# Nanobody substitutions against a Bacillaceae DUF4183 domain-containing protein

Target sequence: MPAELIKLVLSASNTVSGDVNVSTVTDVAPIASRYAANVTALMILGGNTTIPATSFRDDNGNSLAAGGLPVPNTETVVNVYVNGVLQQGGLSTLSANNLLIRASILLGAPVVLEYLNFSNVTSASTATNTLAVDTVIDT

Starting nanobody, numbered sequentially like the target: QVQLQESGGGLVEAGGSLRLSCLGSGLISSINIMGWFRQAPGKEREFVASIFTDDGFTNYADSVKGRFTISRDNAKNTVYLQMSSLKPEDTAVYYCAGDSREDPTVWGQGTQVTVSS

Co-folded model of the target and the binder:
């Protein structure tokens, strides 16, 4: 008969008690950028208005370069204002090169793009606990 | 100051072709959209075609789509409107227009296009 390993058999039972308390501080400070253009006759066709990036000026009064409209990501909210009135999100299509608005807009009306970027949101959590483990070993 | 001058208008038979030219002078680098409008007697001025100077994006009115082509020669500061399959309804004064970042829209003086039946 071949020899077999003799094992020491122990079992442990653990009981966990107490609480975990978590305190979270969230800091929300979105960065706003605004771009403005006036609608001209060359922008209006067939019930649509297309404004190239180069027709917009930034908050410093500088004209944008071609392709200069920021492309929004999942942390960006883009609001489109026509003549001071916020428009529904489905009215327009935005790219780096232009803003397409599916409506004819009065000549000379200002159009403002507002980008709110939430990439700077921070969150800090502090956890404290009164956890205890009570171990019982059975022989 | 930007100035626009049209040329190439004239009399042409229905089904014919004509090419309009729009020469820009002055501070032309400030122009970011160029295009064409037309006005027939007793009617409102209407959009025909436009081109964005930066990426070449073009727009056409439905009434001319497939028959007219807008193009630009950056080296000559000139925008062209190639008109094909002309109809009597295309008879109008054709105006070149340009937008600058400093609005307002700059207009040329117009060129007459007459399409005979």
């Amino acid at each position: 008969m071949p020899a077999e390993l003799i094992k020491l058999v122990l079992s442990a039972s653990n009981t966990v008690s107490g609480d975990v308390n978590v305190s979270t501080v969230t800091d929300v400070a979105p960065i706003a950028s605004r771009y403005a253009a006036n609608v001209t006759a060359l922008m209006i066709l067939g019930g649509n208005t297309t404004i190239p990036a180069t027709s917009f000026r930034d908050d410093n009064g500088n004209s944008l370069a071609a392709g200069g409209l920021p492309v929004p990501n999942t942390e960006t909210v883009v609001n489109v204002y026509v003549n001071g009135v916020l428009q529904q999100g489905g009215l327009s299509t935005l790219s780096a090169n232009n803003l397409l608005i599916r409506a004819s807009i009065l000549l000379g009306a200002p159009v403002v793009l507002e980008y709110l970027n939430f990439s700077n949101v921070t969150s800090a959590s502090t956890a404290t606990n009164t956890l205890a483990v009570d171990t019982v070993i059975d022989t | 100051q930007v100035q626009l001058q049209e040329s190439g208008g004239g009399l042409v038979e229905a089904g014919g072709s004509l090419r309009l030219s729009c020469l820009g002078s002055g501070l032309i680098s400030s122009i970011n959209i160029m295009g064409w409008f037309r006005q027939a007697p007793g009617k409102e001025r209407e959009f025909v075609a436009s081109i964005f100077t930066d990426d070449g994006f073009t727009n056409y009115a439905d009434s001319v789509k497939g028959r007219f082509t807008i193009s630009r020669d950056n080296a000559k500061n000139t925008v062209y409107l190639q008109m094909s399959s002309l109809k009597p309804e295309d008879t109008a004064v054709y105006y070149c227009a340009g937008d600058s970042r400093e609005d307002p829209t700059v207009w040329g003086q117009g060129t007459q296009v007459t399409v005979s039946s």

All structures and binding effects here are predictions from modelled interfaces, not measurements.

## 1. Asn32 and Arg101

The first mutant has glutamate in place of Asn32, which hydrogen-bonds to target Thr54 and Ser55, and threonine in place of Arg101, which grazes target Thr54, Arg57 and Ser63. It is expected to be a much weaker binder, so the starting design remains the baseline. Glu32 loses the Thr54 hydrogen bond, a plausible cost, though either substitution could be responsible.

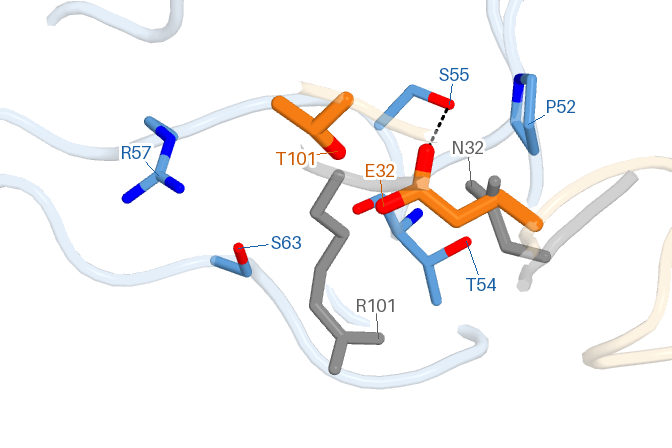
Glu32 and Thr101 near target Thr54, Ser55 and Arg57, with old side chains gray, new ones orange and target residues blue. The close-ups each come from a single predicted structure, whose polar contacts are dashed; the discussion ignores those that don't recur across predictions.

## 2. Pro104

Glutamate goes in place of Pro104, a CDR3 residue without steady target contact. This is expected to enhance affinity and becomes the baseline. Glu104 only brushes target Thr40, while binder Asp99 gains hydrogen bonds to the backbone of target Ala41 and Leu42. Those bonds also appear in the first mutant, so they cannot be the whole explanation.

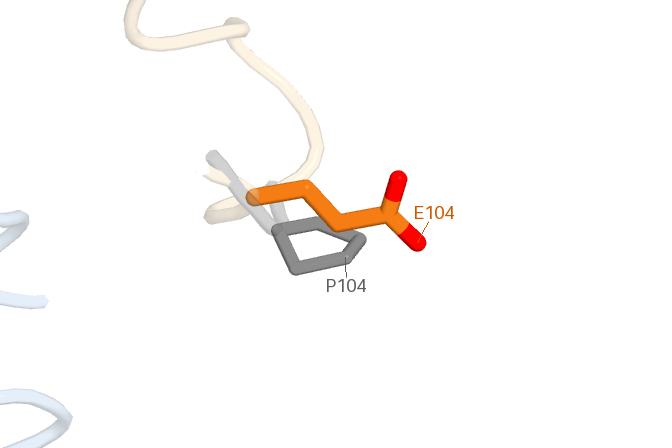
Glutamate in place of Pro104, with no target residue close enough to draw.

## 3. Arg101

With tyrosine in place of Arg101, which skims target Thr54, Arg57 and Ser63, the change is computed to be unfavorable and is dropped. The ring packs against Thr54, but neighboring binder Glu102 loses its salt bridge to target Arg57, perhaps outweighing that gain.

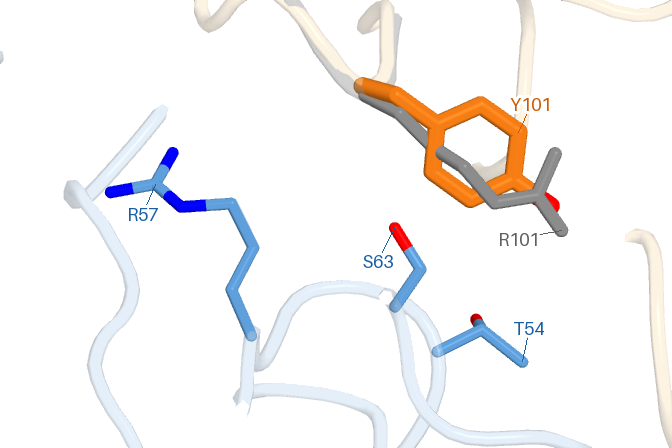
Tyrosine in place of Arg101, near target Thr54, Arg57 and Ser63.

## 4. Ile33

Valine is tried in place of Ile33, the CDR1 residue resting on target Leu42, Met43 and Pro52. It is expected to reduce affinity sharply, and isoleucine stays. One carbon shorter, valine no longer reaches Met43 and probably leaves this hydrophobic patch underfilled.

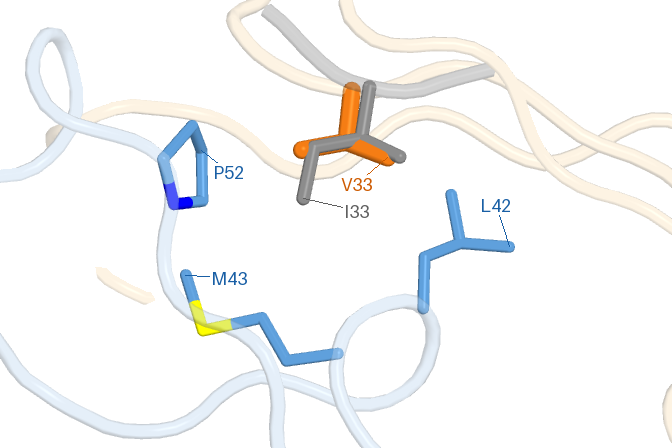
Valine in place of Ile33, beside target Leu42, Met43 and Pro52.

## 5. Asn32 and Thr105

This mutant combines threonine in place of Asn32, hydrogen-bonded to target Thr54 and Ser55, with tryptophan in place of Thr105, packed against target Ala41. The pair is computed to be highly unfavorable and is discarded. No reliable binding mode emerges, leaving the cause unresolved.

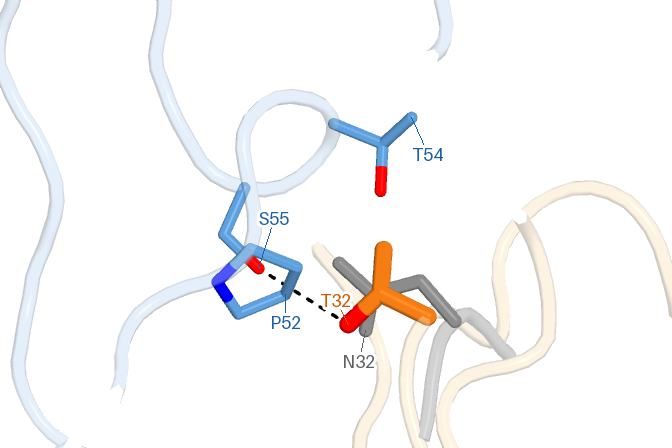
Threonine in place of Asn32, near target Pro52, Thr54 and Ser55.

## 6. Asp54

In CDR2, threonine goes in place of Asp54, which lies against target Thr54 and Ala66. Predicted affinity is essentially unchanged, as is the baseline. The new side chain only grazes those residues, suggesting that this packing contributes little.

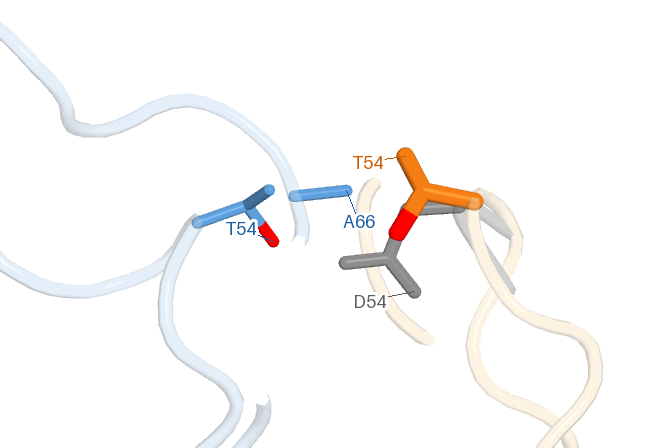
Threonine in place of binder Asp54, near target Thr54 and Ala66.

## 7. Ile33 and Phe57

Here phenylalanine in place of Ile33, on the target's Leu42, Met43 and Pro52 patch, accompanies asparagine in place of Phe57, which brushes target Thr50. A weaker binder is expected, and neither is kept. Phe33 covers the same patch, but Asn57 makes no steady contact, and binder Phe47 and Phe52 lose packing on target Leu42 and Thr50, respectively. The larger ring may displace its neighbors, though its effect is not isolated.

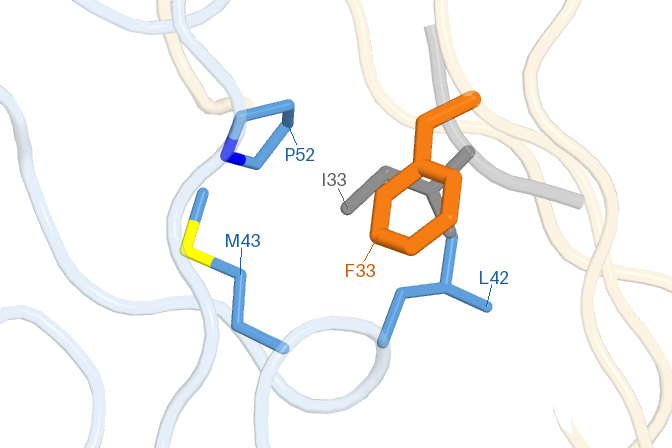
Phenylalanine in place of Ile33, beside target Leu42, Met43 and Pro52.

## 8. Asn59 and Asp99

Serine goes in place of Asn59, which packs on target Leu45, and glutamate in place of Asp99, which hydrogen-bonds to target Thr40 and the Ala41 and Leu42 backbone. Together they are expected to reduce affinity greatly and are dropped. Glu99 preserves the hydrogen bonds, but Ser59 scarcely reaches Leu45 and binder Thr105 leaves Ala41. Either packing loss could matter.

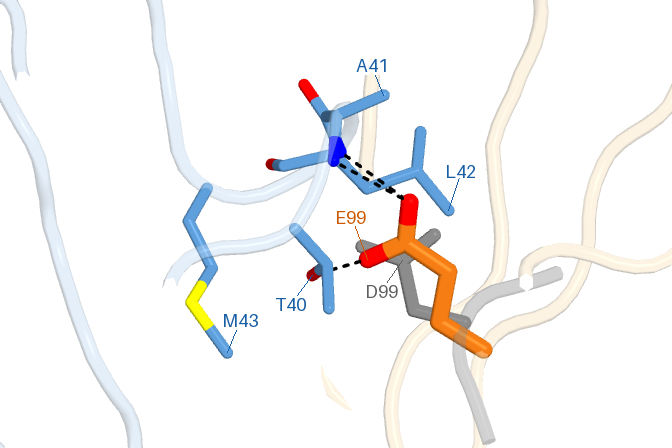
Glutamate in place of Asp99, beside target Thr40, Ala41 and Leu42.

## 9. Phe52 and Thr105

The substitutions are leucine in place of Phe52, which rests on target Thr50 and Pro52, and isoleucine in place of Thr105, against target Ala41. This mutant is expected to be a far weaker binder and is set aside. Its placement is too uncertain to interpret, although the other mutant altering Thr105 behaves similarly.

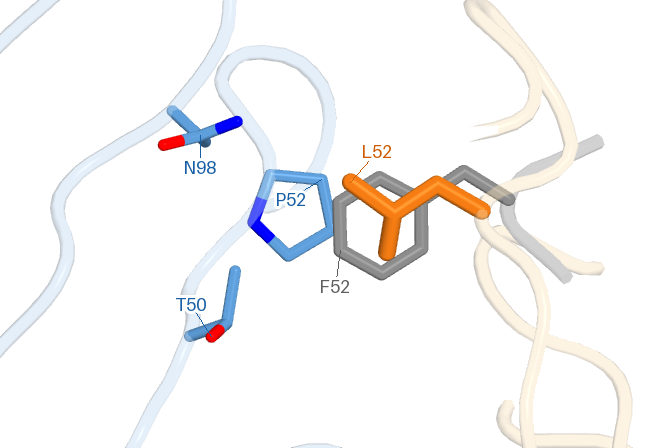
Leucine in place of Phe52, near target Thr50 and Pro52.

## 10. Asp99 and Asp103

CDR3 receives tryptophan in place of Asp99, the partner of target Thr40, Ala41 and Leu42, and asparagine in place of Asp103, which hydrogen-bonds to target Asn38. The combination is computed to be strongly unfavorable and is rejected. The complex has no dependable geometry. Losing the compact hydrogen-bond acceptor at 99 seems likelier to matter than the conservative change at 103.

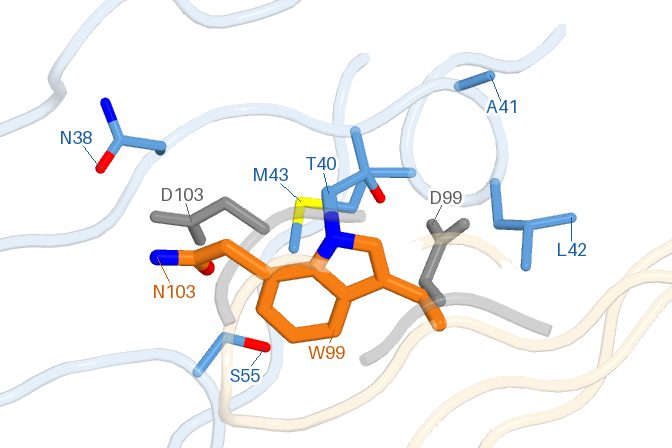
Trp99 and Asn103 near target Asn38, Thr40, Ala41 and Leu42.

## 11. Ile33 and Gly98

Threonine appears both in place of Ile33, on target Leu42, Met43 and Pro52, and in place of Gly98, which grazes Leu42. A large drop in affinity is expected, so the baseline stands. Thr33 retains only Leu42, and Thr98 adds no contact. A small polar residue probably suits the patch poorly, but Thr98 may share the cost.

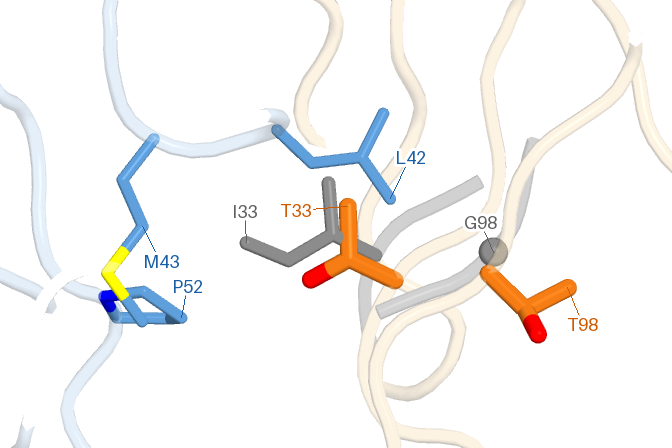
Thr33 and Thr98 near target Leu42, Met43 and Pro52.

## 12. Ile33

Alanine in place of Ile33, against the same target patch, is expected to give a much weaker binder and is not retained. It loses Met43 and Pro52, and binder Ala97 comes off target Leu42. As with valine, too little hydrophobic bulk is the likely reason.

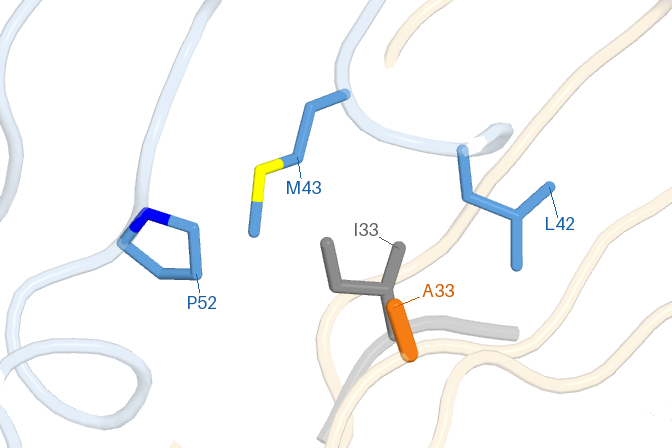
Alanine in place of Ile33, beside target Leu42, Met43 and Pro52.

## 13. Asp99

This mutant carries only tryptophan in place of Asp99, which bonds to target Thr40 and the adjoining backbone. It is computed to be very unfavorable, and aspartate stays. Again no convincing complex forms, so tryptophan alone could account for mutant 10. Its bulky ring presumably cannot replace a carboxylate accepting backbone hydrogen bonds.

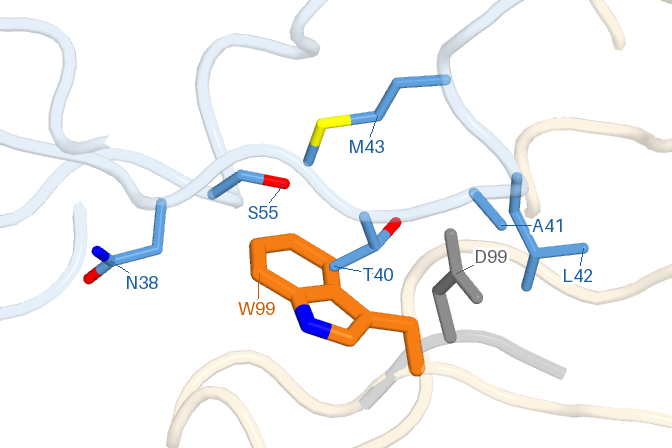
Tryptophan in place of Asp99, near target Thr40, Ala41 and Leu42.

## 14. Ser50

Arginine goes in place of Ser50, a CDR2 residue just touching target Leu42. A stronger binder is expected, and it becomes the baseline. Arg50 packs on target Leu42 and Leu45 and hydrogen-bonds to the backbone of Leu42 and Met43. Its reach and its ability to donate to carbonyls likely explain the gain, which comes despite losing the salt bridge from binder Glu102 to target Arg57.

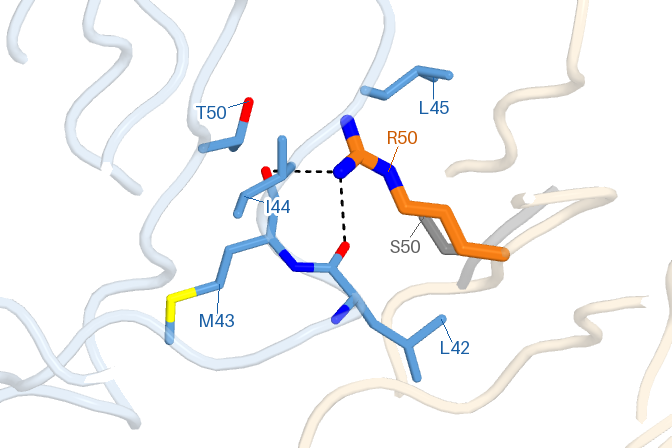
Arginine in place of Ser50, beside target Leu42, Met43 and Leu45.

## 15. Glu104

Serine in place of Glu104, which brushes target Thr40, leaves expected affinity about level, and glutamate is kept. Serine makes the same glancing contact. The earlier gain here may therefore reflect removing the rigid proline more than adding charge.

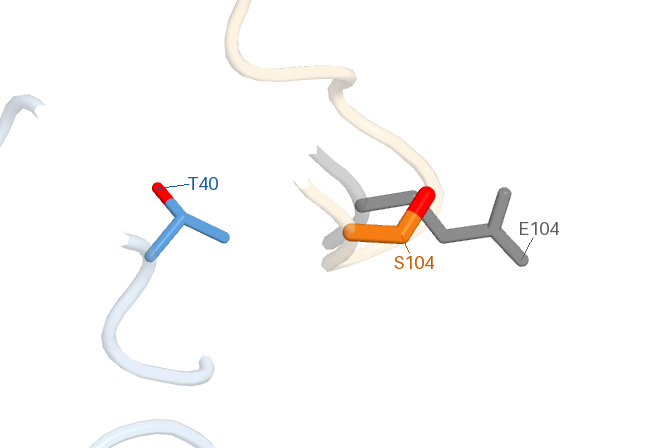
Serine in place of Glu104, near target Thr40.

## 16. Phe52 and Asp103

Aspartate in place of Phe52, on target Thr50 and Pro52, is paired with asparagine in place of Asp103, bonded to the backbone of target Asn38. The pair is expected to enhance affinity, and both enter the baseline. Asn103 keeps that bond, packs on target Ala37 and hydrogen-bonds to the target's Ser55 backbone. Asp52 hardly touches the target, but binder Arg50 and Phe57 now engage Thr50, with Arg50 leaving Met43 and Leu45. Both the amide and this rearrangement may help, and neither can be credited alone.

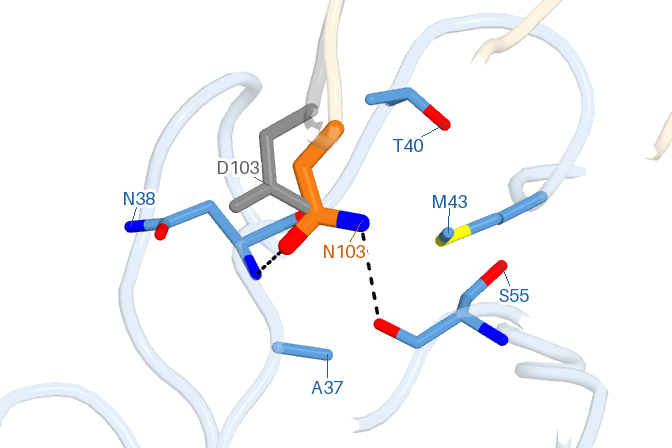
Asparagine in place of Asp103, near target Ala37, Asn38 and Ser55.

## 17. Arg101

Tyrosine is tried on this baseline in place of Arg101, which skims target Thr54, Ser55, Arg57 and Ser63. The computed effect is neutral, and arginine remains. Tyr101 packs on Thr54, while binder Thr105 loses target Ala41. The difference from mutant 3 may be that the Glu102 salt bridge is already gone.

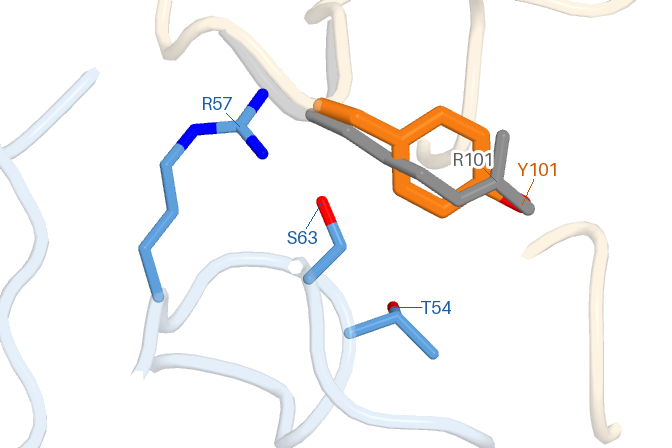
Tyrosine in place of Arg101, near target Thr54, Arg57 and Ser63.

## 18. Asn32

Phenylalanine in place of Asn32, hydrogen-bonded to target Thr54 and Ser55, is expected to reduce affinity and is dropped. The ring packs on target Met43, Pro52 and Ser55 but cannot make those bonds, and binder Asn103 loses its bonds to the target backbone. The added packing apparently does not compensate.

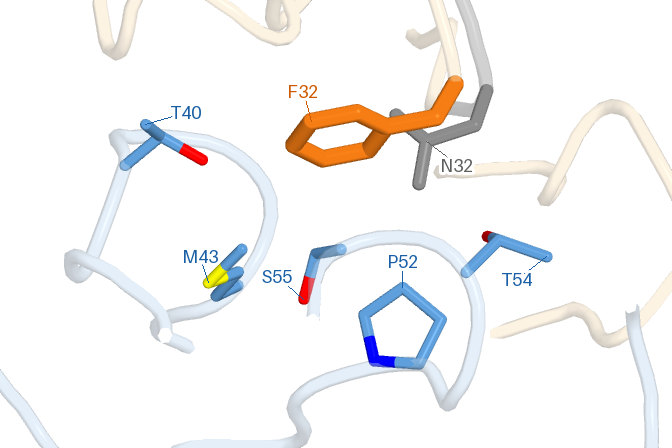
Phenylalanine in place of Asn32, near target Met43, Pro52, Thr54 and Ser55.

## What this target wants

The best design is mutant 16, carrying Arg50, Asp52, Asn103 and Glu104. It is expected to be a much stronger binder than the starting nanobody, and its interface is modelled with confidence.

Final sequence: QVQLQESGGGLVEAGGSLRLSCLGSGLISSINIMGWFRQAPGKEREFVARIDTDDGFTNYADSVKGRFTISRDNAKNTVYLQMSSLKPEDTAVYYCAGDSRENETVWGQGTQVTVSS

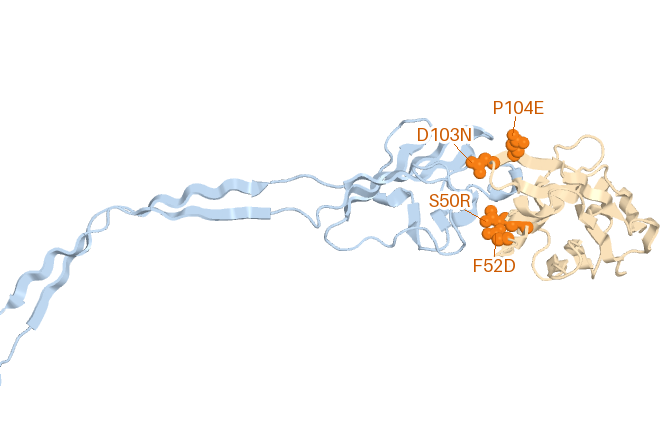
The final complex, with the target pale blue, the binder pale orange and side chains that differ from the start as orange spheres.

The predictions favor hydrophobic cover over the target's Ala41, Leu42, Met43, Leu45 and Pro52. Binder position 33 needs isoleucine's reach, supported by Phe37, Phe47, Ala97 and Trp107, none of which is varied here.

Around that core, they favor well-placed hydrogen bonds: binder Asn32 to target Thr54 and Ser55, Asp99 to Thr40 and the Leu42 backbone, and the long Arg50 to the Leu42 and Thr50 backbone. Asn103 and Asp52 are supported only as a pair. Binder position 54 tolerates threonine, and 104 does better with glutamate or serine than proline.

The predictions argue against shrinking Ile33, an aromatic at 32 and tryptophan at 99. Large hydrophobic residues at 105 also merit caution, though they are tested only alongside other substitutions.